# Side chains at a nanobody interface with a bacterial YCII-related protein

The target is a bacterial YCII-related domain-containing protein, and the sequence here may be just one domain of it. The site is a helical surface of mixed charged and nonpolar residues, together with an arginine on a strand.

Target sequence: MSTVYIVILTYIKPLEEIDAAIPAHVEWLKKGYAEGIFLASGRRVPRNGGVILAKSESLASLEERLREDPFQRLKLATADIIPFEPSMKTERLANVF

Starting nanobody (VHH): EVQLVESGGGVVQPGRSLRLSCAASGFSIDRFFMHWVRQAPGKGLEWIGNIDALDNTNYNPSLKSLVTISRDDSTNTLYLQMNSLRAEDTAIYYCARSLDDSGENLELFQSWGKGTLVTVSS

This is the structural model for those sequences.
């Protein structure tokens, strides 16, 4: 059973500063997707942050990756990580995690 | 300077296909949501669809079977392929960018091209 991580990003700066950094944040996201670590991501509703769904070999590895996020390096958002073990899931997700 | 320039419009016969291009400069299109929108004569803006940074596409359900959006990152160009064109597809076609998936929420689009006219006429 593999552990899945919910990363909750919460903005701590005005949206103008967030918007300016989004292209760099997306570049960082693309690396995580390319390595098969990130499964999904999007903005929160209401727009006060974002969420990343990740499949990582360990919490420590994910934390190391998150330190490179422009939102973290520029102190634009905090990150809270919730690990869970998916025990029930739809058939459409059976090969994803 | 952010710039979007559409091309490939013109007069085309019904039933034919047409590919529109949107040349982007001043930014890399693979870091944004890129959109196609059209405006038929006397009508409001109609969102056609978009493509995200991972090449996932989303389409207006009423147009999904008729259009395909793609991009070429090496030329920084967005494309709209339209098939089986009908007179009702006559419109000015615009490309636009946004920071996230705004869908039909056009107020969130940051930049727009000037558009290219497509006229479907026999």
């Amino acid at each position: 059973m593999s552990t899945v991580y919910i990363v909750i990003l919460t903005y701590i700066k005005p949206l103008e500063e967030i918007d300016a950094a989004i292209p760099a944040h997306v570049e960082w996201l693309k690396k995580g997707y390319a390595e098969g670590i990130f499964l999904a991501s999007g903005r929160r509703v209401p727009r006060n942050g974002g969420v990343i769904l990740a499949k990582s070999e360990s919490l420590a590895s994910l934390e190391e990756r998150l330190r490179e996020d422009p939102f973290q390096r520029l102190k634009l958002a905090t990150a809270d990580i919730i690990p869970f073990e998916p025990s029930m899931k739809t058939e459409r997700l059976a090969n994803v995690f | 300077e952010v710039q979007l320039v559409e091309s490939g419009g013109g007069v085309v016969q019904p039933g034919r296909s047409l590919r529109l291009s949107c040349a982007a400069s001043g930014f890399s299109i693979d870091r944004f949501f890129m959109h196609w929108v059209r405006q038929a004569p006397g009508k409001g803006l109609e969102w056609i669809g978009n493509i995200d940074a991972l090449d996932n596409t989303n389409y207006n359900p009423s147009l999904k079977s008729l259009v395909t959006i793609s991009r070429d990152d090496s030329t920084n160009t967005l494309y709209l392929q339209m098939n089986s064109l009908r007179a009702e597809d006559t419109a000015i076609y615009y490309c636009a960018r946004s920071l996230d998936d705004s869908g039909e929420n056009l107020e969130l689009f940051q930049s727009w091209g000037k558009g290219t006219l497509v006229t479907v006429s026999s």

Every structure and outcome here is computed, and none rests on a binding measurement. Numbering runs sequentially along each chain, without an antibody scheme.

At the start, the binder's CDR1 meets target Pro23, Glu27 and Lys30, CDR2 lies against Lys30 and Tyr33, and CDR3 reaches Asp19, Ile22 and Arg43. Each step edits the best design so far, called the template, and is compared with it.

## The strand arginine and the middle of the helix

The first step is Ser102→Tyr in CDR3, where the serine has no lasting contact with the target. The edit is predicted to be helpful and enters the template. Tyr102 lies against target Arg43, probably because an aromatic ring offers the arginine a broad surface that serine cannot.

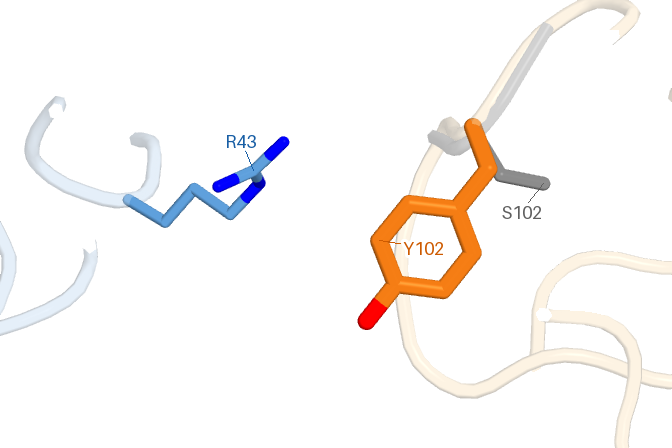
Ser102→Tyr beside target Arg43, with the old side chain in gray, the new one in orange and target residues in blue. In every panel, a dashed line is a polar contact in that particular model; the description keeps to bonds found in a majority of the models.

In CDR1, Arg31→Leu replaces a residue that rests on target Pro23 and forms a salt bridge with Glu27. Predicted affinity rises sharply, and Leu31 is carried forward. The leucine sits against target Val26 and Glu27. A compact nonpolar group on this helix seems to be worth more than the ion pair, which must compete with water and restrain a flexible arginine.

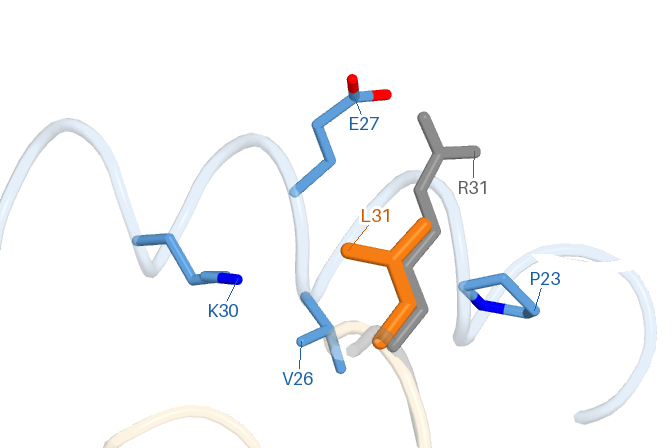
Arg31→Leu with target Pro23, Val26, Glu27 and Lys30.

## Positions 99 and 31 along the helix

Leu99→Trp enlarges the CDR3 residue that touches target Asp19 and Ile22. The variant ranks far worse, so leucine stays. Tryptophan reaches the same partners, and the contacts alone do not explain the loss, though the indole may be too bulky for the loop to seat comfortably.

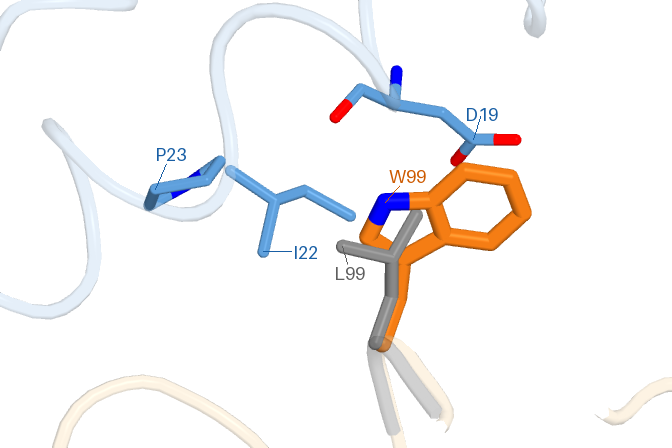
Leu99→Trp with target Asp19, Ile22 and Pro23.

Leu31→Tyr puts a ring where the binder's leucine meets target Val26 and Glu27. This scores below the template and is dropped. Tyrosine keeps those neighbors and extends to target Pro23 and Lys30. Its wider reach may come with a poorer fit, or with the cost of shielding a hydroxyl from water.

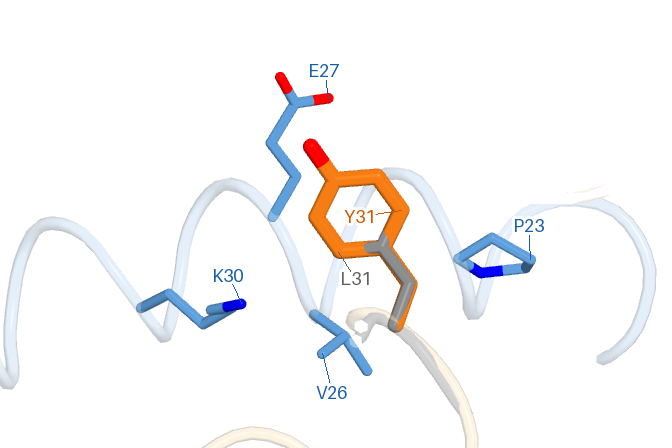
Leu31→Tyr beside target Pro23, Val26, Glu27 and Lys30.

With Leu31→Trp, a still larger side chain replaces the leucine on target Val26 and Glu27. The calculation strongly disfavors it. No reliable binding arrangement emerges, so there are no new contacts to interpret, but crowding against the helix is a plausible cause.

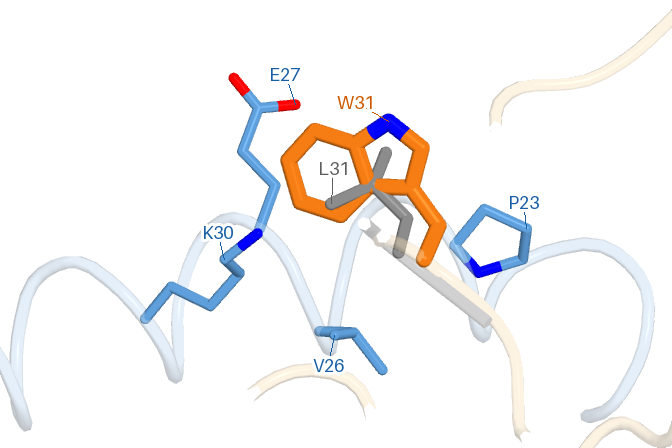
Leu31→Trp with target Pro23, Val26, Glu27 and Lys30.

The next step combines Leu31→His, at the contact with target Val26 and Glu27, and Leu99→Tyr, at the contact with Asp19 and Ile22. The pair scores far below the template, and both leucines remain. His31 touches only target Pro23, Tyr99 keeps the old partners, and binder Ala53 loses its contact with target Lys30. Packing along the helix appears disturbed, though this step cannot divide the blame.

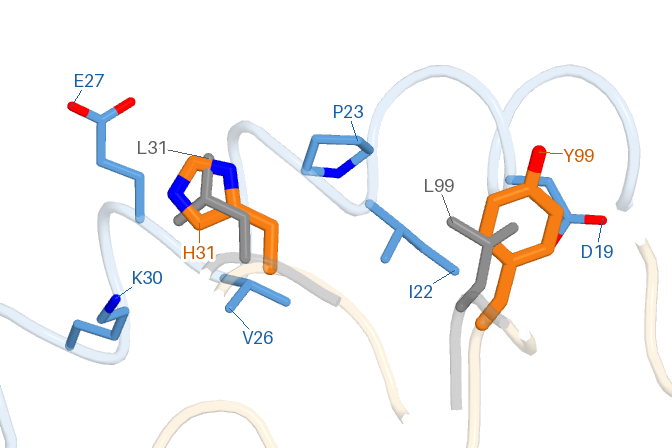
Leu31→His and Leu99→Tyr with target Asp19, Ile22, Pro23, Val26, Glu27 and Lys30.

## The flanks at target Tyr33 and Arg43

In CDR2, Leu54→Asp exchanges the side chain that leans on target Tyr33 for a short acid. Predicted affinity falls steeply, and the edit is set aside. The binder can no longer be placed with confidence. A carboxylate is costly to take out of water and is probably a poor substitute for leucine against an aromatic ring.

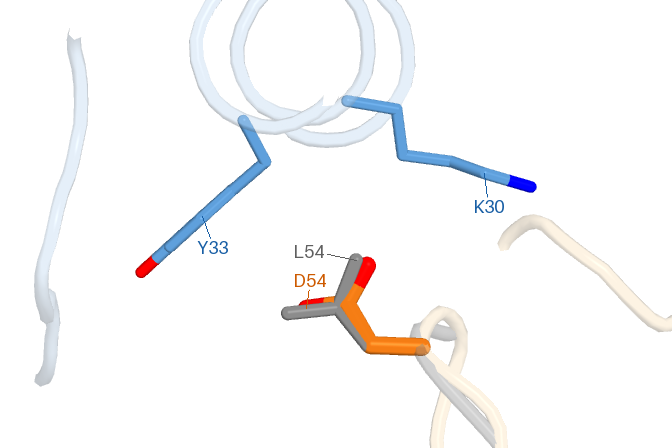
Leu54→Asp, laid onto the template's pose, with target Lys30 and Tyr33.

Asp101→Lys reverses the charge of a CDR3 residue that, in the template, shares a backbone hydrogen bond with target Arg43. It is predicted to be very harmful, so aspartate is retained. The modelled complex is too uncertain to read. Lysine may be repelled by the arginine, or the loop may need aspartate to hold its shape.

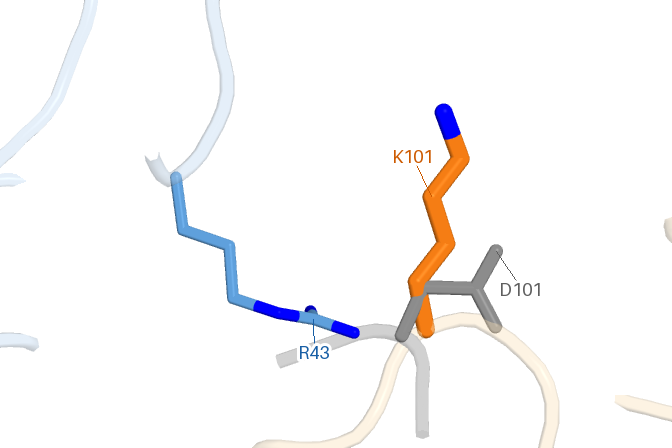
Asp101→Lys, laid onto the template's pose, with target Arg43.

## The helical face from target Asp19 to Lys30

Leu99→Ile changes only the branching of the binder side chain on target Asp19 and Ile22. The variant ranks worse and is not kept. Isoleucine touches the same residues, but binder Ala53 parts from target Lys30. Branching next to the backbone may slightly alter how the whole nanobody sits.

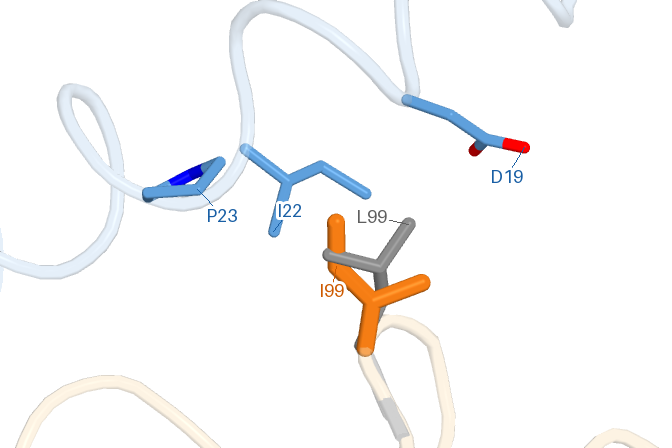
Leu99→Ile beside target Asp19, Ile22 and Pro23.

Phe32→Trp in CDR1 and Ala53→Leu in CDR2 come together, enlarging the residues that meet target Pro23 and Lys30, respectively. The combination is heavily disfavored, leaving the template unchanged. It yields no trustworthy bound geometry. Added bulk could hold the loops off the helix, but either edit, or both, might be responsible.

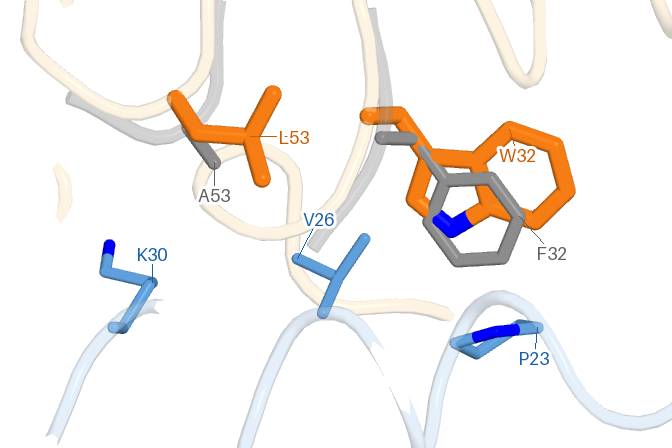
Ala53→Leu and Phe32→Trp with target Pro23, Val26 and Lys30.

Leu99→Asp brings a charge to the binder's contact with target Asp19 and Ile22. Predicted affinity falls, and leucine stays. Asp99 still touches Ile22 and gains a salt bridge to target Arg43, but it also lies near the negative Asp19. Binder Tyr102 trades its packing against Arg43 for a hydrogen bond, and Ala53 loses touch with target Lys30. Repulsion and lost packing probably outweigh the new polar interactions.

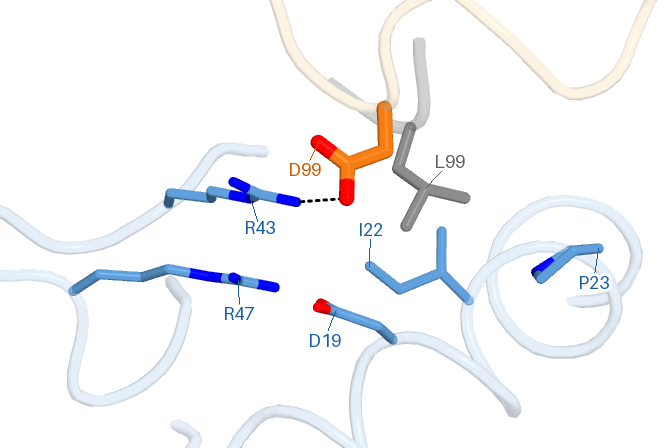
Leu99→Asp with target Asp19, Ile22, Pro23, Arg43 and Arg47.

Leu31→His now appears alone, replacing the leucine against target Val26 and Glu27. It scores below the template. Histidine meets target Pro23 and Glu27 but misses Val26, consistent with a polar ring suiting this patch less well than leucine. The earlier pairing with Leu99→Tyr suffers a larger drop, which suggests that Tyr99 carries a cost of its own.

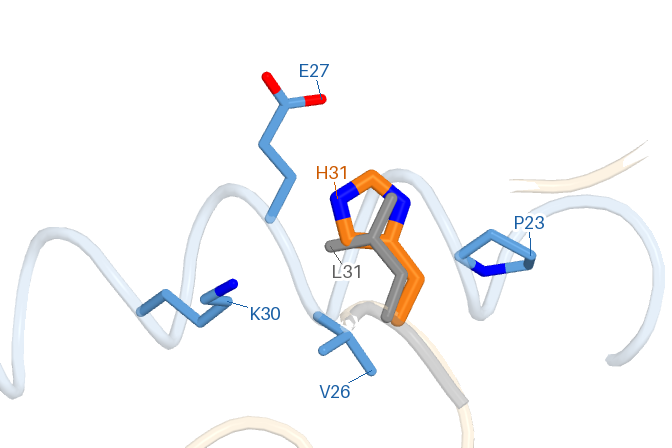
Leu31→His beside target Pro23, Val26, Glu27 and Lys30.

## Around target Lys30 and Arg43

Asp30→Glu and Tyr102→Trp are made in one step. Binder Asp30, in CDR1, holds target Lys30 through a salt bridge and a backbone hydrogen bond, while Tyr102 lies on target Arg43. Together the edits are predicted to be harmful, and neither is kept. Glu30 preserves the salt bridge without the hydrogen bond, and Trp102 still covers Arg43. The missing bond is a possible cause, although the larger ring cannot be cleared.

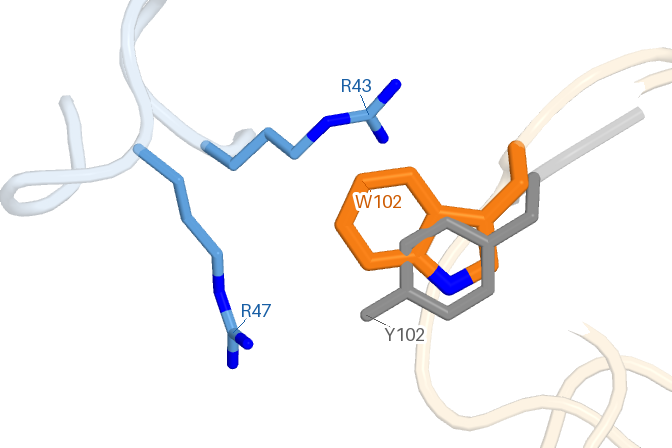
Tyr102→Trp with target Arg43 and Arg47.

Asp30→Gln neutralizes the binder's partner for target Lys30, while Leu99→Asp replaces the leucine on target Asp19 and Ile22. This variant ranks far worse and is discarded. Its position on the target is not reliably defined. Since Asp99 alone does less damage, Gln30 probably adds to the loss, perhaps because an amide cannot form the salt bridge.

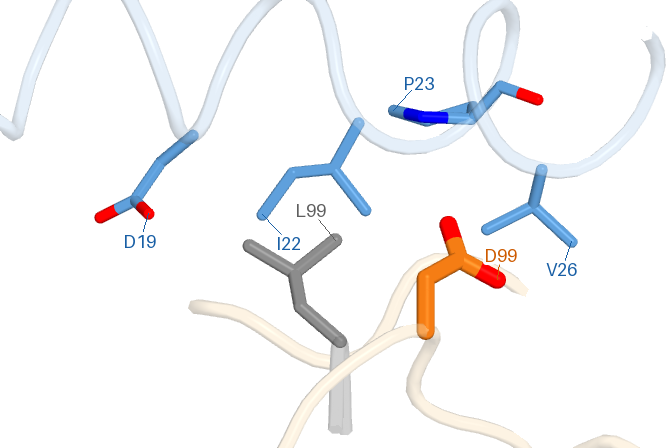
Leu99→Asp with target Asp19, Ile22, Pro23 and Val26.

Asp101→Gly removes the side chain from the CDR3 residue that has the backbone hydrogen bond with target Arg43. The calculation disfavors the edit, and Asp101 remains. Glycine makes no persistent contact with the target. Taken with the lysine result, this suggests that aspartate helps position the loop beside the arginine, through its charge, its conformational preferences or both.

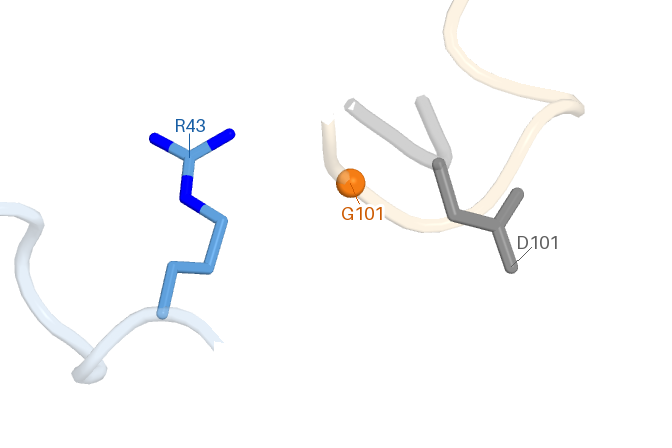
Asp101→Gly beside target Arg43.

Ala53→Pro and Glu104→Pro put prolines into CDR2 and CDR3. The alanine touches target Lys30, whereas the glutamate has no regular partner on the target. The pair scores above the template, and both edits are carried forward. Pro53 rests against target Val26 and Lys30 and gains a backbone hydrogen bond with the lysine, while Pro104 makes no stable contact. The new interactions point toward position 53, but proline could also usefully stiffen CDR3, so neither edit can take the credit alone.

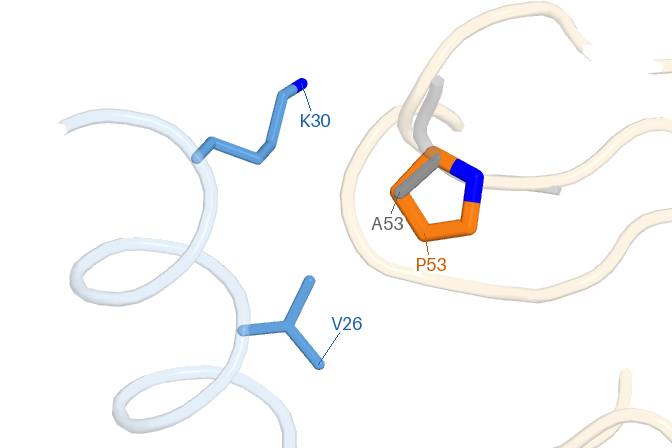
Ala53→Pro with target Val26 and Lys30.

## The rings facing target Arg43 and Pro23

Tyr102→Lys replaces the binder's ring on target Arg43 with a flexible, positive chain. Against the proline-bearing template it ranks worse, so tyrosine stays. Lys102 finds no steady partner, and binder Asp101 loses its backbone hydrogen bond with Arg43. Like serine, lysine lacks a flat face for the arginine, and its charge may also push the loop away.

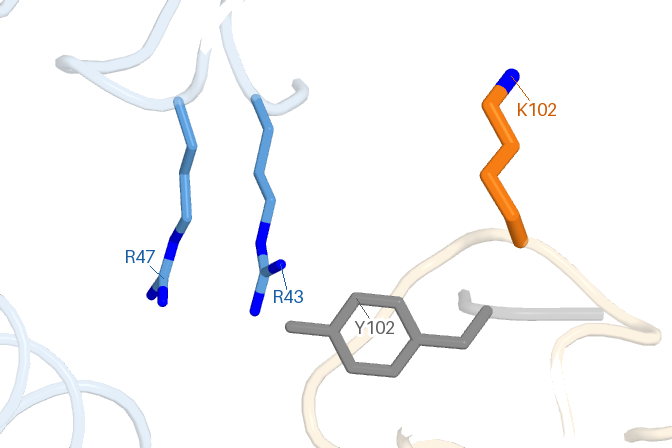
Tyr102→Lys with target Arg43 and Arg47.

Phe32→Ile swaps the CDR1 ring that lies on target Pro23 for a branched aliphatic group. Predicted affinity falls, and phenylalanine is retained. Ile32 does not stay in contact with the target, and the bond between binder Asp101 and target Arg43 is again lost. Aromatic rings often pack well against proline, and the shorter isoleucine probably cannot reach it.

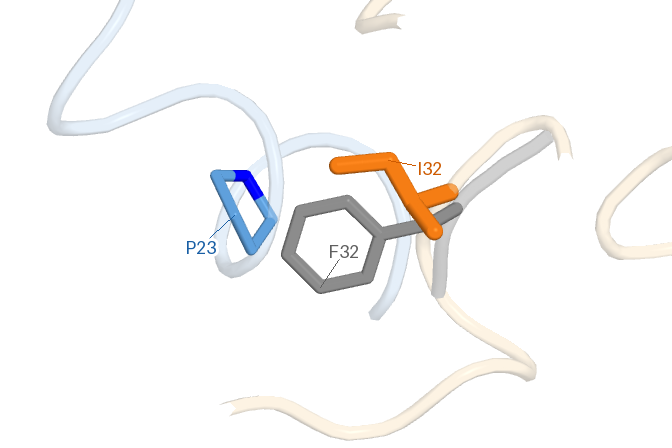
Phe32→Ile beside target Pro23.

## The interface as a whole

The best design of the series carries Arg31→Leu, Ala53→Pro, Ser102→Tyr and Glu104→Pro. It ranks far better than the start, and its interface is predicted with confidence.

Best design: EVQLVESGGGVVQPGRSLRLSCAASGFSIDLFFMHWVRQAPGKGLEWIGNIDPLDNTNYNPSLKSLVTISRDDSTNTLYLQMNSLRAEDTAIYYCARSLDDYGPNLELFQSWGKGTLVTVSS

In this model, binder Leu31 lies against target Pro23 and Glu27, Pro53 covers target Val26, and Leu99 touches Pro23 as well as Asp19 and Ile22. The binder's framework Arg71 remains near the like charge of target Lys30, an arrangement that no edit tests.

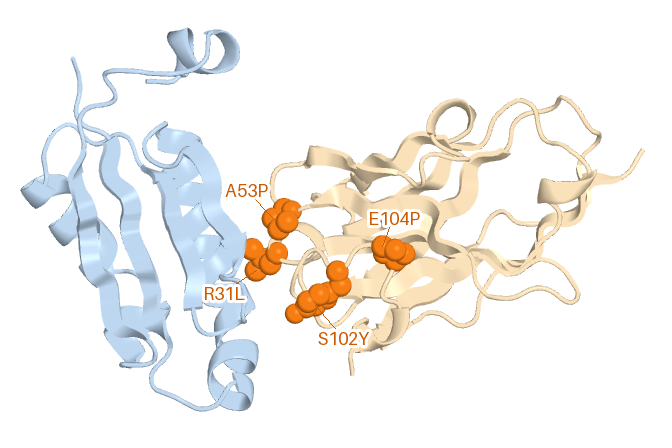
The whole complex, with the target in pale blue, the binder in pale orange and the side chains that differ from the start as orange spheres.

Along the target helix, the predictions favor well-fitted nonpolar side chains on the binder: leucine at 31 and 99, phenylalanine at 32 against Pro23, and leucine at 54 against Tyr33. At target Lys30 they favor the short acid of binder Asp30 and a proline at 53, although the evidence for both comes from paired edits, and Pro53 is only seen with Pro104. At target Arg43 they favor an aromatic residue at binder position 102 and aspartate at 101, beside the salt bridge from Asp100, which is never varied.

The predictions argue against rings or charged residues in place of the leucines at 31 and 99, and even against isoleucine at 99. They also disfavor an acid at 54, isoleucine at 32, glycine at 101, and lysine at either 101 or 102. On this helix, a side chain that fits tends to rank above one that simply reaches more residues or adds a salt bridge.